Student: The target is the cell envelope integrity TolA C-terminal domain-containing protein from Pantoea.

Target sequence: MKKTLTFICLILLAGCQTHTKQTPGKALSFPTALEIKNQCESETPQQVGSRELHVWMCQSVTAIESRFFDADKYQGKTCDIVITQPLGMQPTNVNAEGGDPALCTVALEATEQAINSGTFPMRPATLKDKFILHFAPEGG

Starting minibinder sequence: MIKDFFDLPADELEKLEGEEQEFEYKNYSYKAKPIKNEDGEPVLRVDYYTKDKGKITFYLLPN

Predicted structure:
């Protein structure tokens, strides 16, 4: 009767799973698109009609403001950002079209970072594809 | 409170130029007002206020 010895190779995968949460004094993370959507939906009343647009405004402001620092430096300044956003897409055109040059630089950066990170919301079908954001920092 | 300005077409918003709707929620509020742009076309101005971060104004084109 038989003798069979079979050696099976041991493959050890060492998963390096280290999480070290250091909380320095600065905000190093931005809210995700899902976090912003959930927050804005929970805070928007269940009113009939334009609820999708109300949520979109909350989402767009939240995404941009999370990336807009040092508002106090721009007290009394304004900037107009013109945005073109096709349905089902992120914005395809973002331009500063008037205001304080320094504020417009940071407002453009905040807006573009929200877009590039995927946190700027998809627009509702009821909103036309071109609109303006007017920045006028309060306290600044 | 009548119809939400966001649901109204351009010809209805034009009749309401200068009227204001306010919306207040837990952490933010906003005011919506039909105005006219430089070309005389109706536009919906929305001043969006957050609790700690100030104001962003939207200028939205009506349907």

Tutor: All the structures and binding changes here are computed predictions, not measurements.

Student: What does mutating the binder's Pro62 to Phe mean for binding?

Tutor: Improvement, by prediction. Proline in this loop only grazes target Lys128, whereas phenylalanine rests against target Leu53, Thr126 and Leu127, probably covering nonpolar surface that proline cannot reach. Binder Leu61 also gains a backbone hydrogen bond with target Lys128. This mutant becomes the template, the design on which further mutations are made.

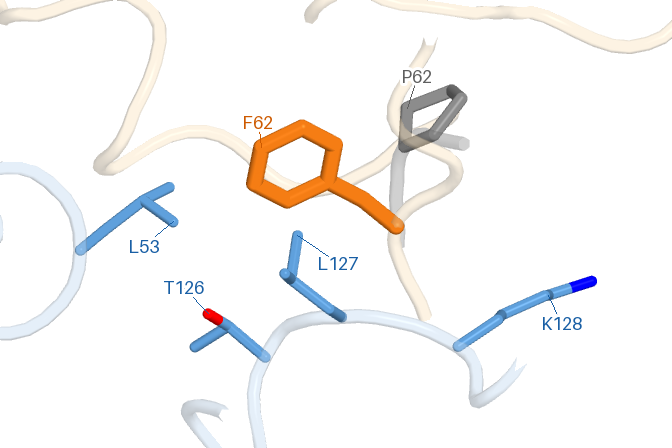
Pro62 to Phe, with the old side chain in gray, the new one in orange, and target Leu53, Thr126, Leu127 and Lys128 in blue. Only one of the repeated predictions is pictured each time, with dashes for its possible hydrogen bonds; only those that persist from model to model count as bonds in the text.

Student: Would you expect Phe6 to Glu, Phe23 to Ile, Lys53 to Arg and Leu60 to Phe together to help the binder?

Tutor: No, they should hinder engagement. Glu6 hydrogen-bonds to target His54 but gives up target Met57, and Ile23 loses the ring's contacts with target Pro45, Val48 and His54. Arg53 gains salt bridges to target Glu43 and Glu65, and Phe60 reaches target Met57. The lost nonpolar packing may outweigh these gains, though no single mutation can be blamed.

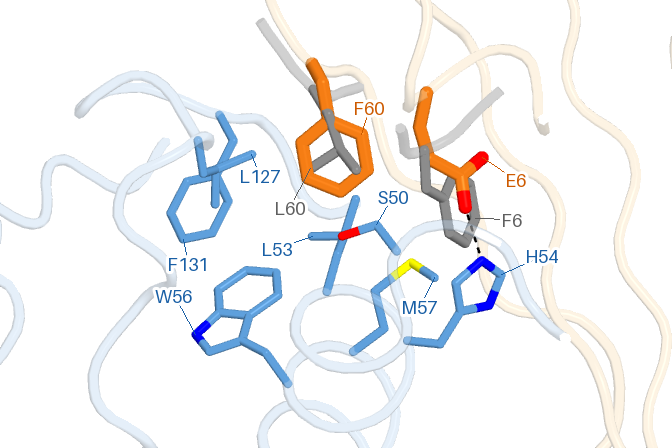
Leu60 to Phe and Phe6 to Glu, among target Leu53, His54, Trp56, Met57, Leu127 and Phe131.

Student: Any binding penalty from Asn27 to Met?

Tutor: None is predicted, and no bonus either. This binder loop residue trades a hydrogen bond to target Glu43 for packing against the same residue, apparently an even exchange. The template keeps Asn27.

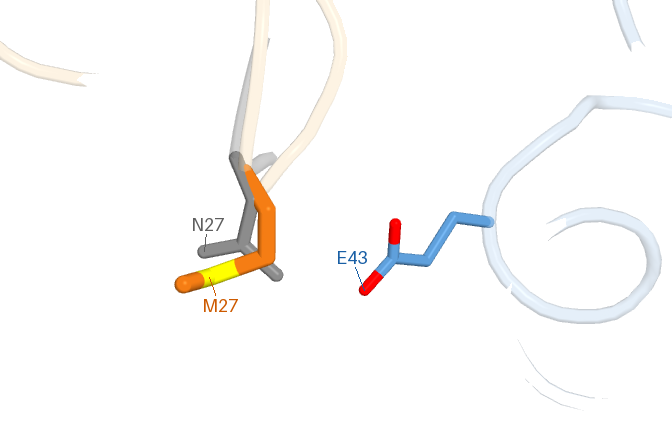
Asn27 to Met, beside target Glu43.

Student: Explain briefly how combining Asp4 to Asn, Tyr25 to Lys, Asn27 to Ala and Tyr48 to Trp changes binding.

Tutor: It erodes predicted binding. Binder residue 4 shifts its hydrogen bond from target His54 to the backbone of target Gly49, and Lys25 keeps target Pro45 but loses Glu43. Ala27 bonds to that glutamate through its backbone, while Trp48 keeps the tyrosine's partners. The losses at 4 and 25 are plausible causes, but this mutant cannot separate the effects.

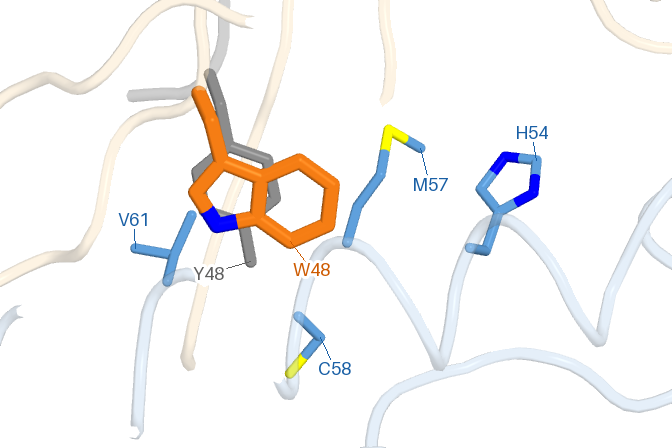
Tyr48 to Trp within the combined mutant, with target His54, Met57, Cys58 and Val61.

Student: Claim: with only Tyr48 to Trp, the mutant and the template bind about equally. True or false?

Tutor: False; the mutant is predicted to bind better. From the binder's third strand, either ring lies against target Met57, Cys58 and Val61, but the larger indole may cover this nonpolar helix face more fully. Trp48 is carried forward, and the previous decline presumably involves the mutations that accompany it there.

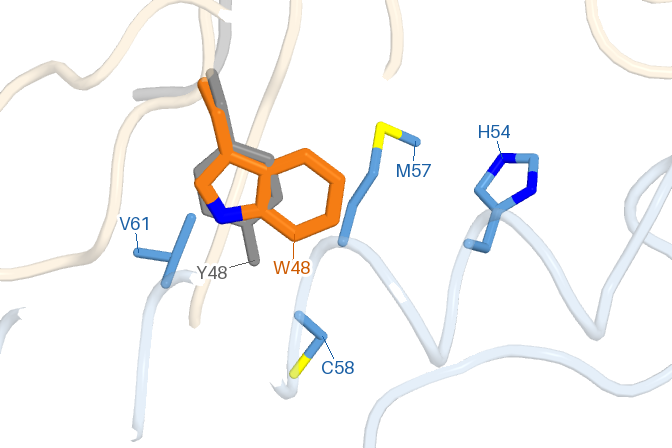
Tyr48 to Trp alone, with target His54, Met57, Cys58 and Val61.

Student: Is Val46 to Pro an upgrade?

Tutor: No, a large predicted downgrade. Valine, also in the third strand, touches target Met57. The mutant cannot be placed reliably on the target, so there are no new contacts to interpret. Proline lacks an amide hydrogen and restricts the backbone, so it may disrupt the binder's sheet.

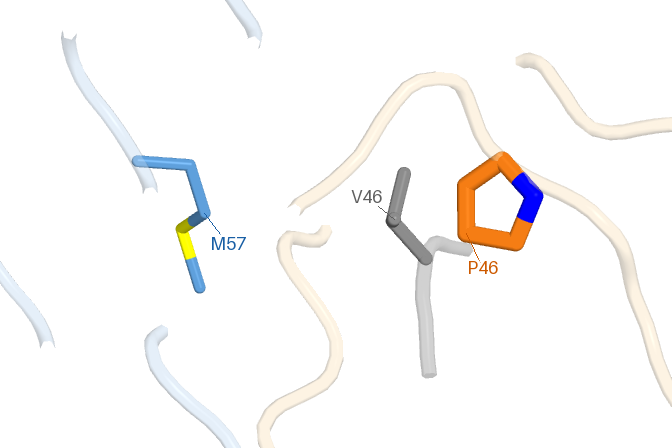
Val46 to Pro, with target Met57.

Student: Give me a verdict on the effect of Phe6 to Leu.

Tutor: Improvement, as modelled. Both side chains reach from a binder loop to target Leu53, His54 and Met57, and binder Asp4 loses contact with target Gly49. Leucine may fit more comfortably here, but the contacts do not explain the gain. Leu6 joins the template.

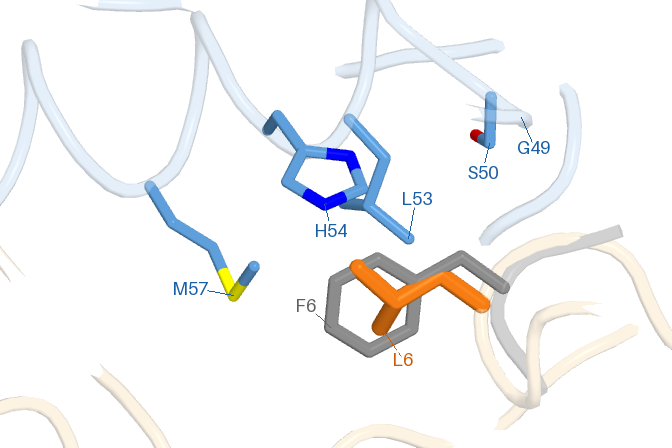
Phe6 to Leu, near target Gly49, Ser50, Leu53, His54 and Met57.

Student: Should Tyr25 to Arg help the binder engage the target?

Tutor: No, it is expected to hinder engagement. The loop tyrosine lies against target Glu43 and Pro45, which arginine merely brushes, forming no salt bridge despite its charge. Binder Tyr30 also loses its hydrogen bond to target His54. New contacts elsewhere apparently fail to compensate.

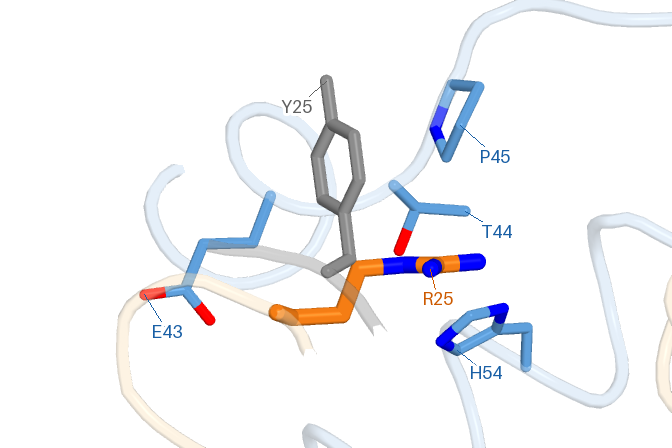
Tyr25 to Arg, near target Glu43, Thr44, Pro45 and His54.

Student: Any penalty from combining Thr57 to Asp, Phe58 to Asn, Leu61 to Phe and Phe62 to Val?

Tutor: Yes, a heavy one in the prediction. In the template, Thr57 and Leu61 make backbone hydrogen bonds with target His134 and Lys128. Phe58 nestles among target Trp56, Met57, Ser60, Val61 and Leu133, and Phe62 covers the patch around target Leu127. All the replacements only skim the target. The binder's fourth strand and following loop seem to lose their seating, though each mutation's share is unknown.

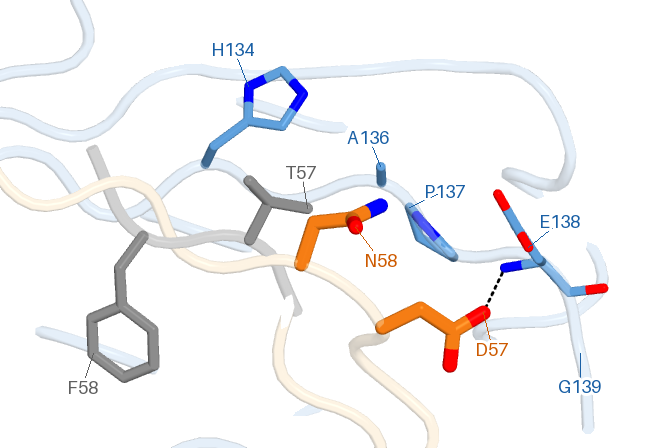
Phe58 to Asn and Thr57 to Asp, with the old binder overlaid on the new pose, near target His134, Ala136 and Pro137.

Student: How does Asn63 to Tyr change binding?

Tutor: It leaves predicted binding as is. The binder's last residue gives up hydrogen bonds to the backbone of target Ala125 and Leu127 and leans on target Leu127 and Lys128 instead. Its backbone bond with target Thr126 survives. The trade seems balanced, and Asn63 stays.

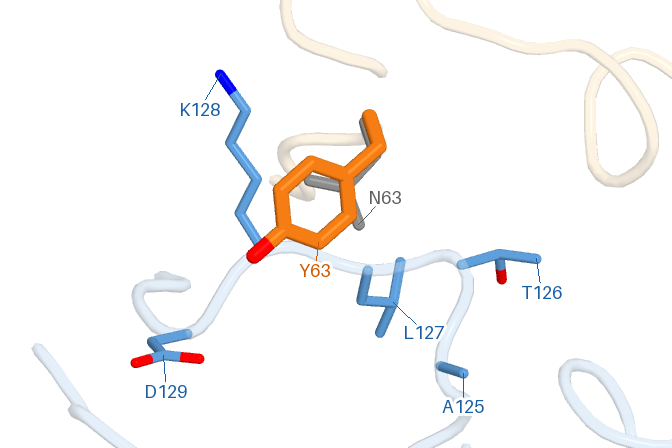
Asn63 to Tyr, along the target loop from Ala125 to Asp129.

Student: True or false: the Leu6 to Asn mutant binds about as well as the template?

Tutor: False; it is predicted to bind worse. Asparagine keeps contact with target Leu53 but loses His54 and Met57. Since it is close to leucine in size, its polarity is the likely mismatch with this patch.

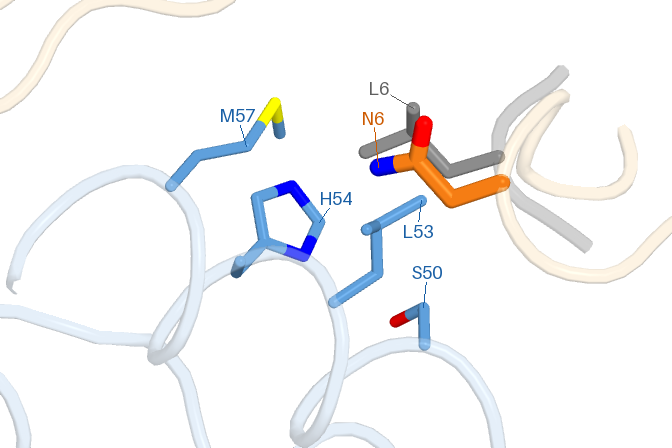
Leu6 to Asn, with target Ser50, Leu53, His54 and Met57.

Student: Does Tyr59 to Pro count as an upgrade?

Tutor: No, the model makes it a severe downgrade. In the binder's fourth strand, Tyr59 pairs its backbone with target Ile132 and lays its ring against Ile132 and His134. Proline still touches Ile132, but the hydrogen bond and the His134 contact disappear. With no amide hydrogen to donate, it probably interrupts the pairing between binder and target strands.

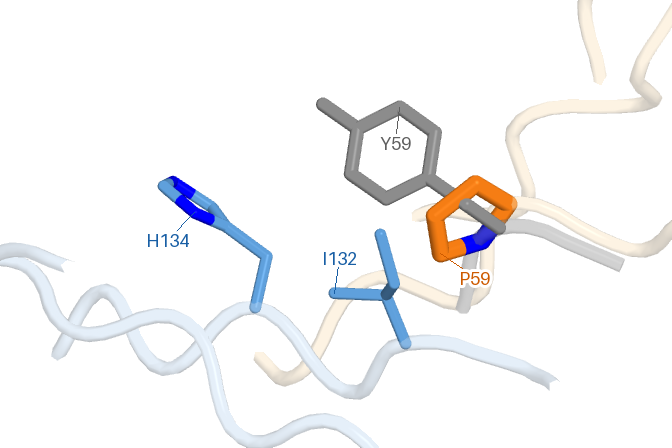
Tyr59 to Pro, beside target Ile132 and His134.

Student: Describe the binding consequence of Glu22 to Ile.

Tutor: None, by prediction. Neither side chain at this first-strand position makes lasting contact with the target, which is probably why. Binder Leu6 gains a backbone hydrogen bond to target Ser50 without evident benefit, and the template is unchanged.

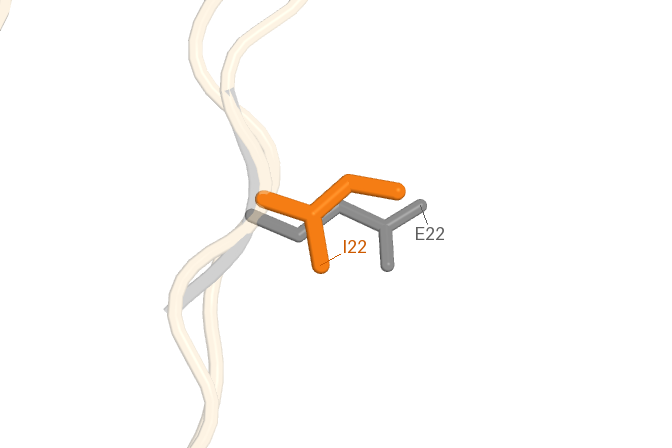
Glu22 to Ile, with no target residue near enough to draw.

Student: Would you expect Leu6 to Phe, Gln21 to Glu, Tyr25 to Arg and Leu61 to Gln together to help?

Tutor: Yes, they should help, and all four enter the template. Phe6 keeps leucine's partners and adds a backbone hydrogen bond to target Ser50. Residue 21 stays off the interface, Arg25 holds target Pro45 but loses Glu43, and Gln61 preserves the contacts with target Lys128. Meanwhile, binder Ile2 gains backbone bonds with target Gln47 and Gly49, so a better-seated N-terminus may be the reason. No one mutation earns the credit. Notice that Phe6 and Arg25 each fare worse in the earlier single comparisons, which suggests that context matters.

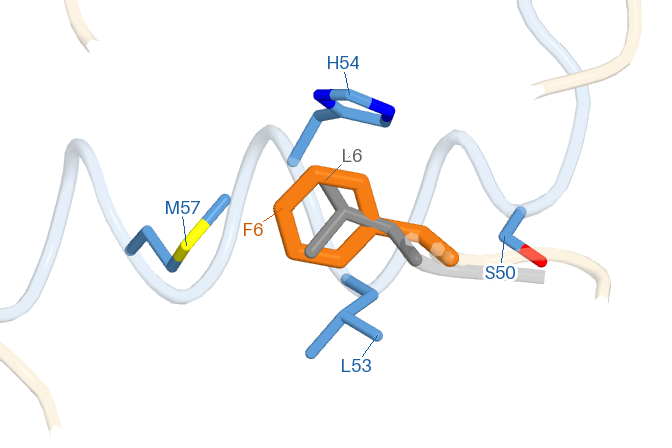
Leu6 to Phe, with target Ser50, Leu53, His54 and Met57.

Student: Does Asn63 to Lys carry a binding penalty?

Tutor: Neither a penalty nor a bonus is predicted. Like tyrosine, lysine keeps the backbone bond with target Thr126 and lies against Leu127 and Lys128, losing the bonds to target Ala125 and Leu127. Its positive charge sits near target Arg123 at no apparent net cost, perhaps because a chain end can adjust. Asn63 remains.

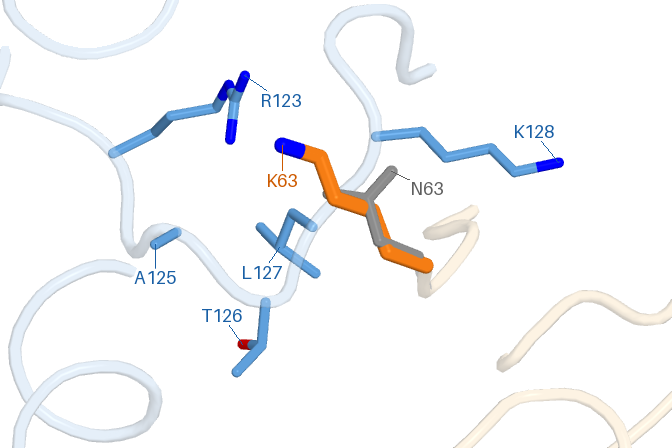
Asn63 to Lys, near target Arg123, Thr126, Leu127 and Lys128.

Student: Briefly, what do Ile2 to Gln, Tyr30 to Asn, Gln61 to Asn and Asn63 to Gln do together?

Tutor: They erode modelled binding. Gln2 loses the backbone pairing with target Gln47 and Gly49. In the second strand, Asn30 loses tyrosine's hydrogen bond to target His54 and its packing against His54 and Met57. Binder residues 61 and 63 keep their backbone bonds, so suspicion falls on 2 and 30, though neither is tested alone.

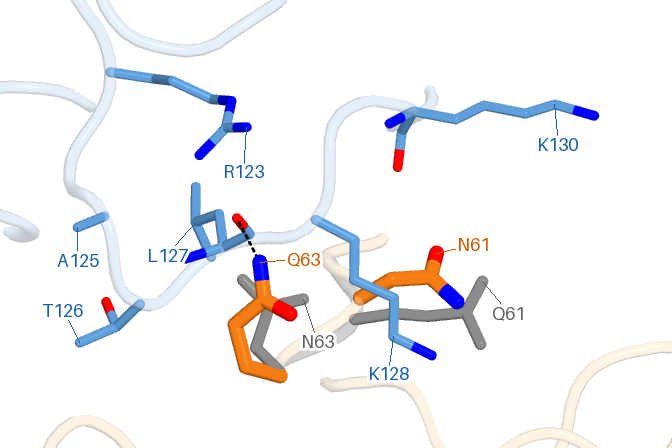
Asn63 to Gln and Gln61 to Asn, near target Ala125, Thr126, Leu127 and Lys128.

Student: Claim: the Tyr28 to Asp mutant and the template bind about equally. True or false?

Tutor: True, as computed. The second-strand tyrosine touches target Glu43 and Cys58, while aspartate has no stable partner. Binder Ile2 also loses its backbone bonds, but Asp4 gains contact with target Gly49, and Phe23 with target Val48. These shifts may compensate, and they suggest the Ile2 pairing is dispensable. The template keeps Tyr28.

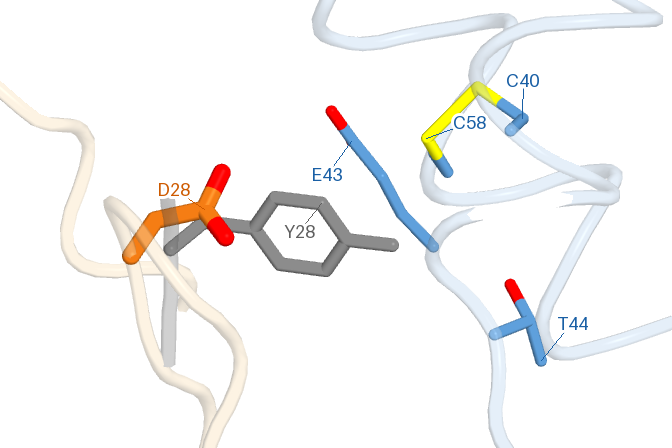
Tyr28 to Asp, with target Cys40, Glu43, Thr44 and Cys58.

Student: Is Phe6 to Met an upgrade?

Tutor: No, a predicted downgrade. Methionine keeps the contacts with target Ser50, Leu53, His54 and Met57, although binder Asp7 now touches Ser50 without hydrogen-bonding to it. The contacts explain little here; a flexible side chain may simply pack less firmly.

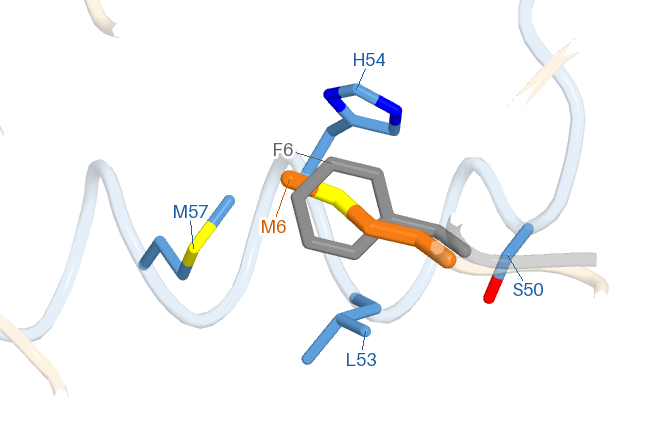
Phe6 to Met, with target Ser50, Leu53, His54 and Met57.

Student: And Phe6 to Tyr?

Tutor: Decline, and a steep one in the prediction. Tyrosine touches target Gly49, Ser50, Leu53 and His54, but loses Met57 and the backbone bond to Ser50. Binder Ile2 and Asp4 lose their hydrogen bonds to the target too. The added hydroxyl may be hard to accommodate, displacing the ring and its loop.

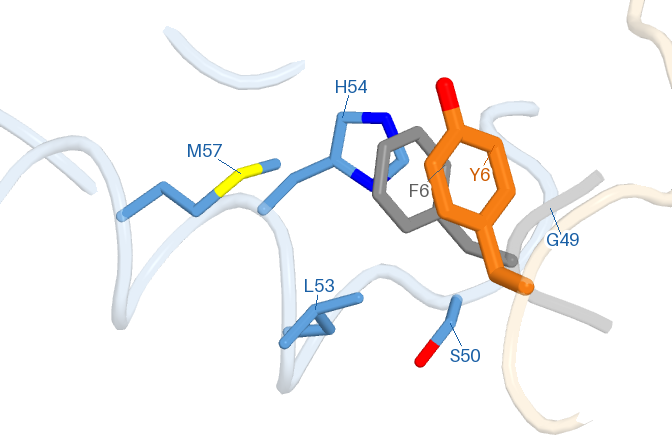
Phe6 to Tyr, with target Gly49, Ser50, Leu53, His54 and Met57.

Student: Which design comes out best overall?

Tutor: The current template, which is predicted to bind far better than the start and has a confidently modelled interface. It carries Gln21 to Glu, Tyr25 to Arg, Tyr48 to Trp, Leu61 to Gln and Pro62 to Phe, with position 6 back at phenylalanine.

Final sequence: MIKDFFDLPADELEKLEGEEEEFERKNYSYKAKPIKNEDGEPVLRVDWYTKDKGKITFYLQFN

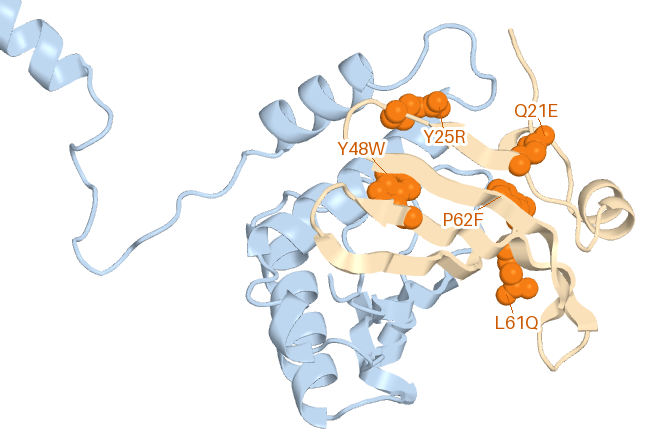
The whole final complex, with the target in pale blue, the binder in pale orange, and side chains that differ from the start as orange spheres.

Student: So what does this target want from a binder?

Tutor: The predictions favor strand pairing beside a well-covered nonpolar helix face. Binder residues 55, 57, 59 and 61 make backbone hydrogen bonds with target Ala136, His134, Ile132 and Lys128. Binder Phe6, Tyr30, Val46, Trp48 and Phe58 surround target Met57, with Tyr30 also hydrogen-bonding to target His54.

Large aromatics are favored at binder positions 48 and 62, where tryptophan and phenylalanine each help alone. Position 6 is selective, preferring leucine or phenylalanine to asparagine, methionine and especially tyrosine. Positions 22, 27, 28 and 63 tolerate the replacements tried but gain nothing, and arginine at 25 is unfavorable as a lone mutation. Above all, the predictions favor preserving the contacts from binder residues 57 to 62 and keeping proline out of strand positions 46 and 59.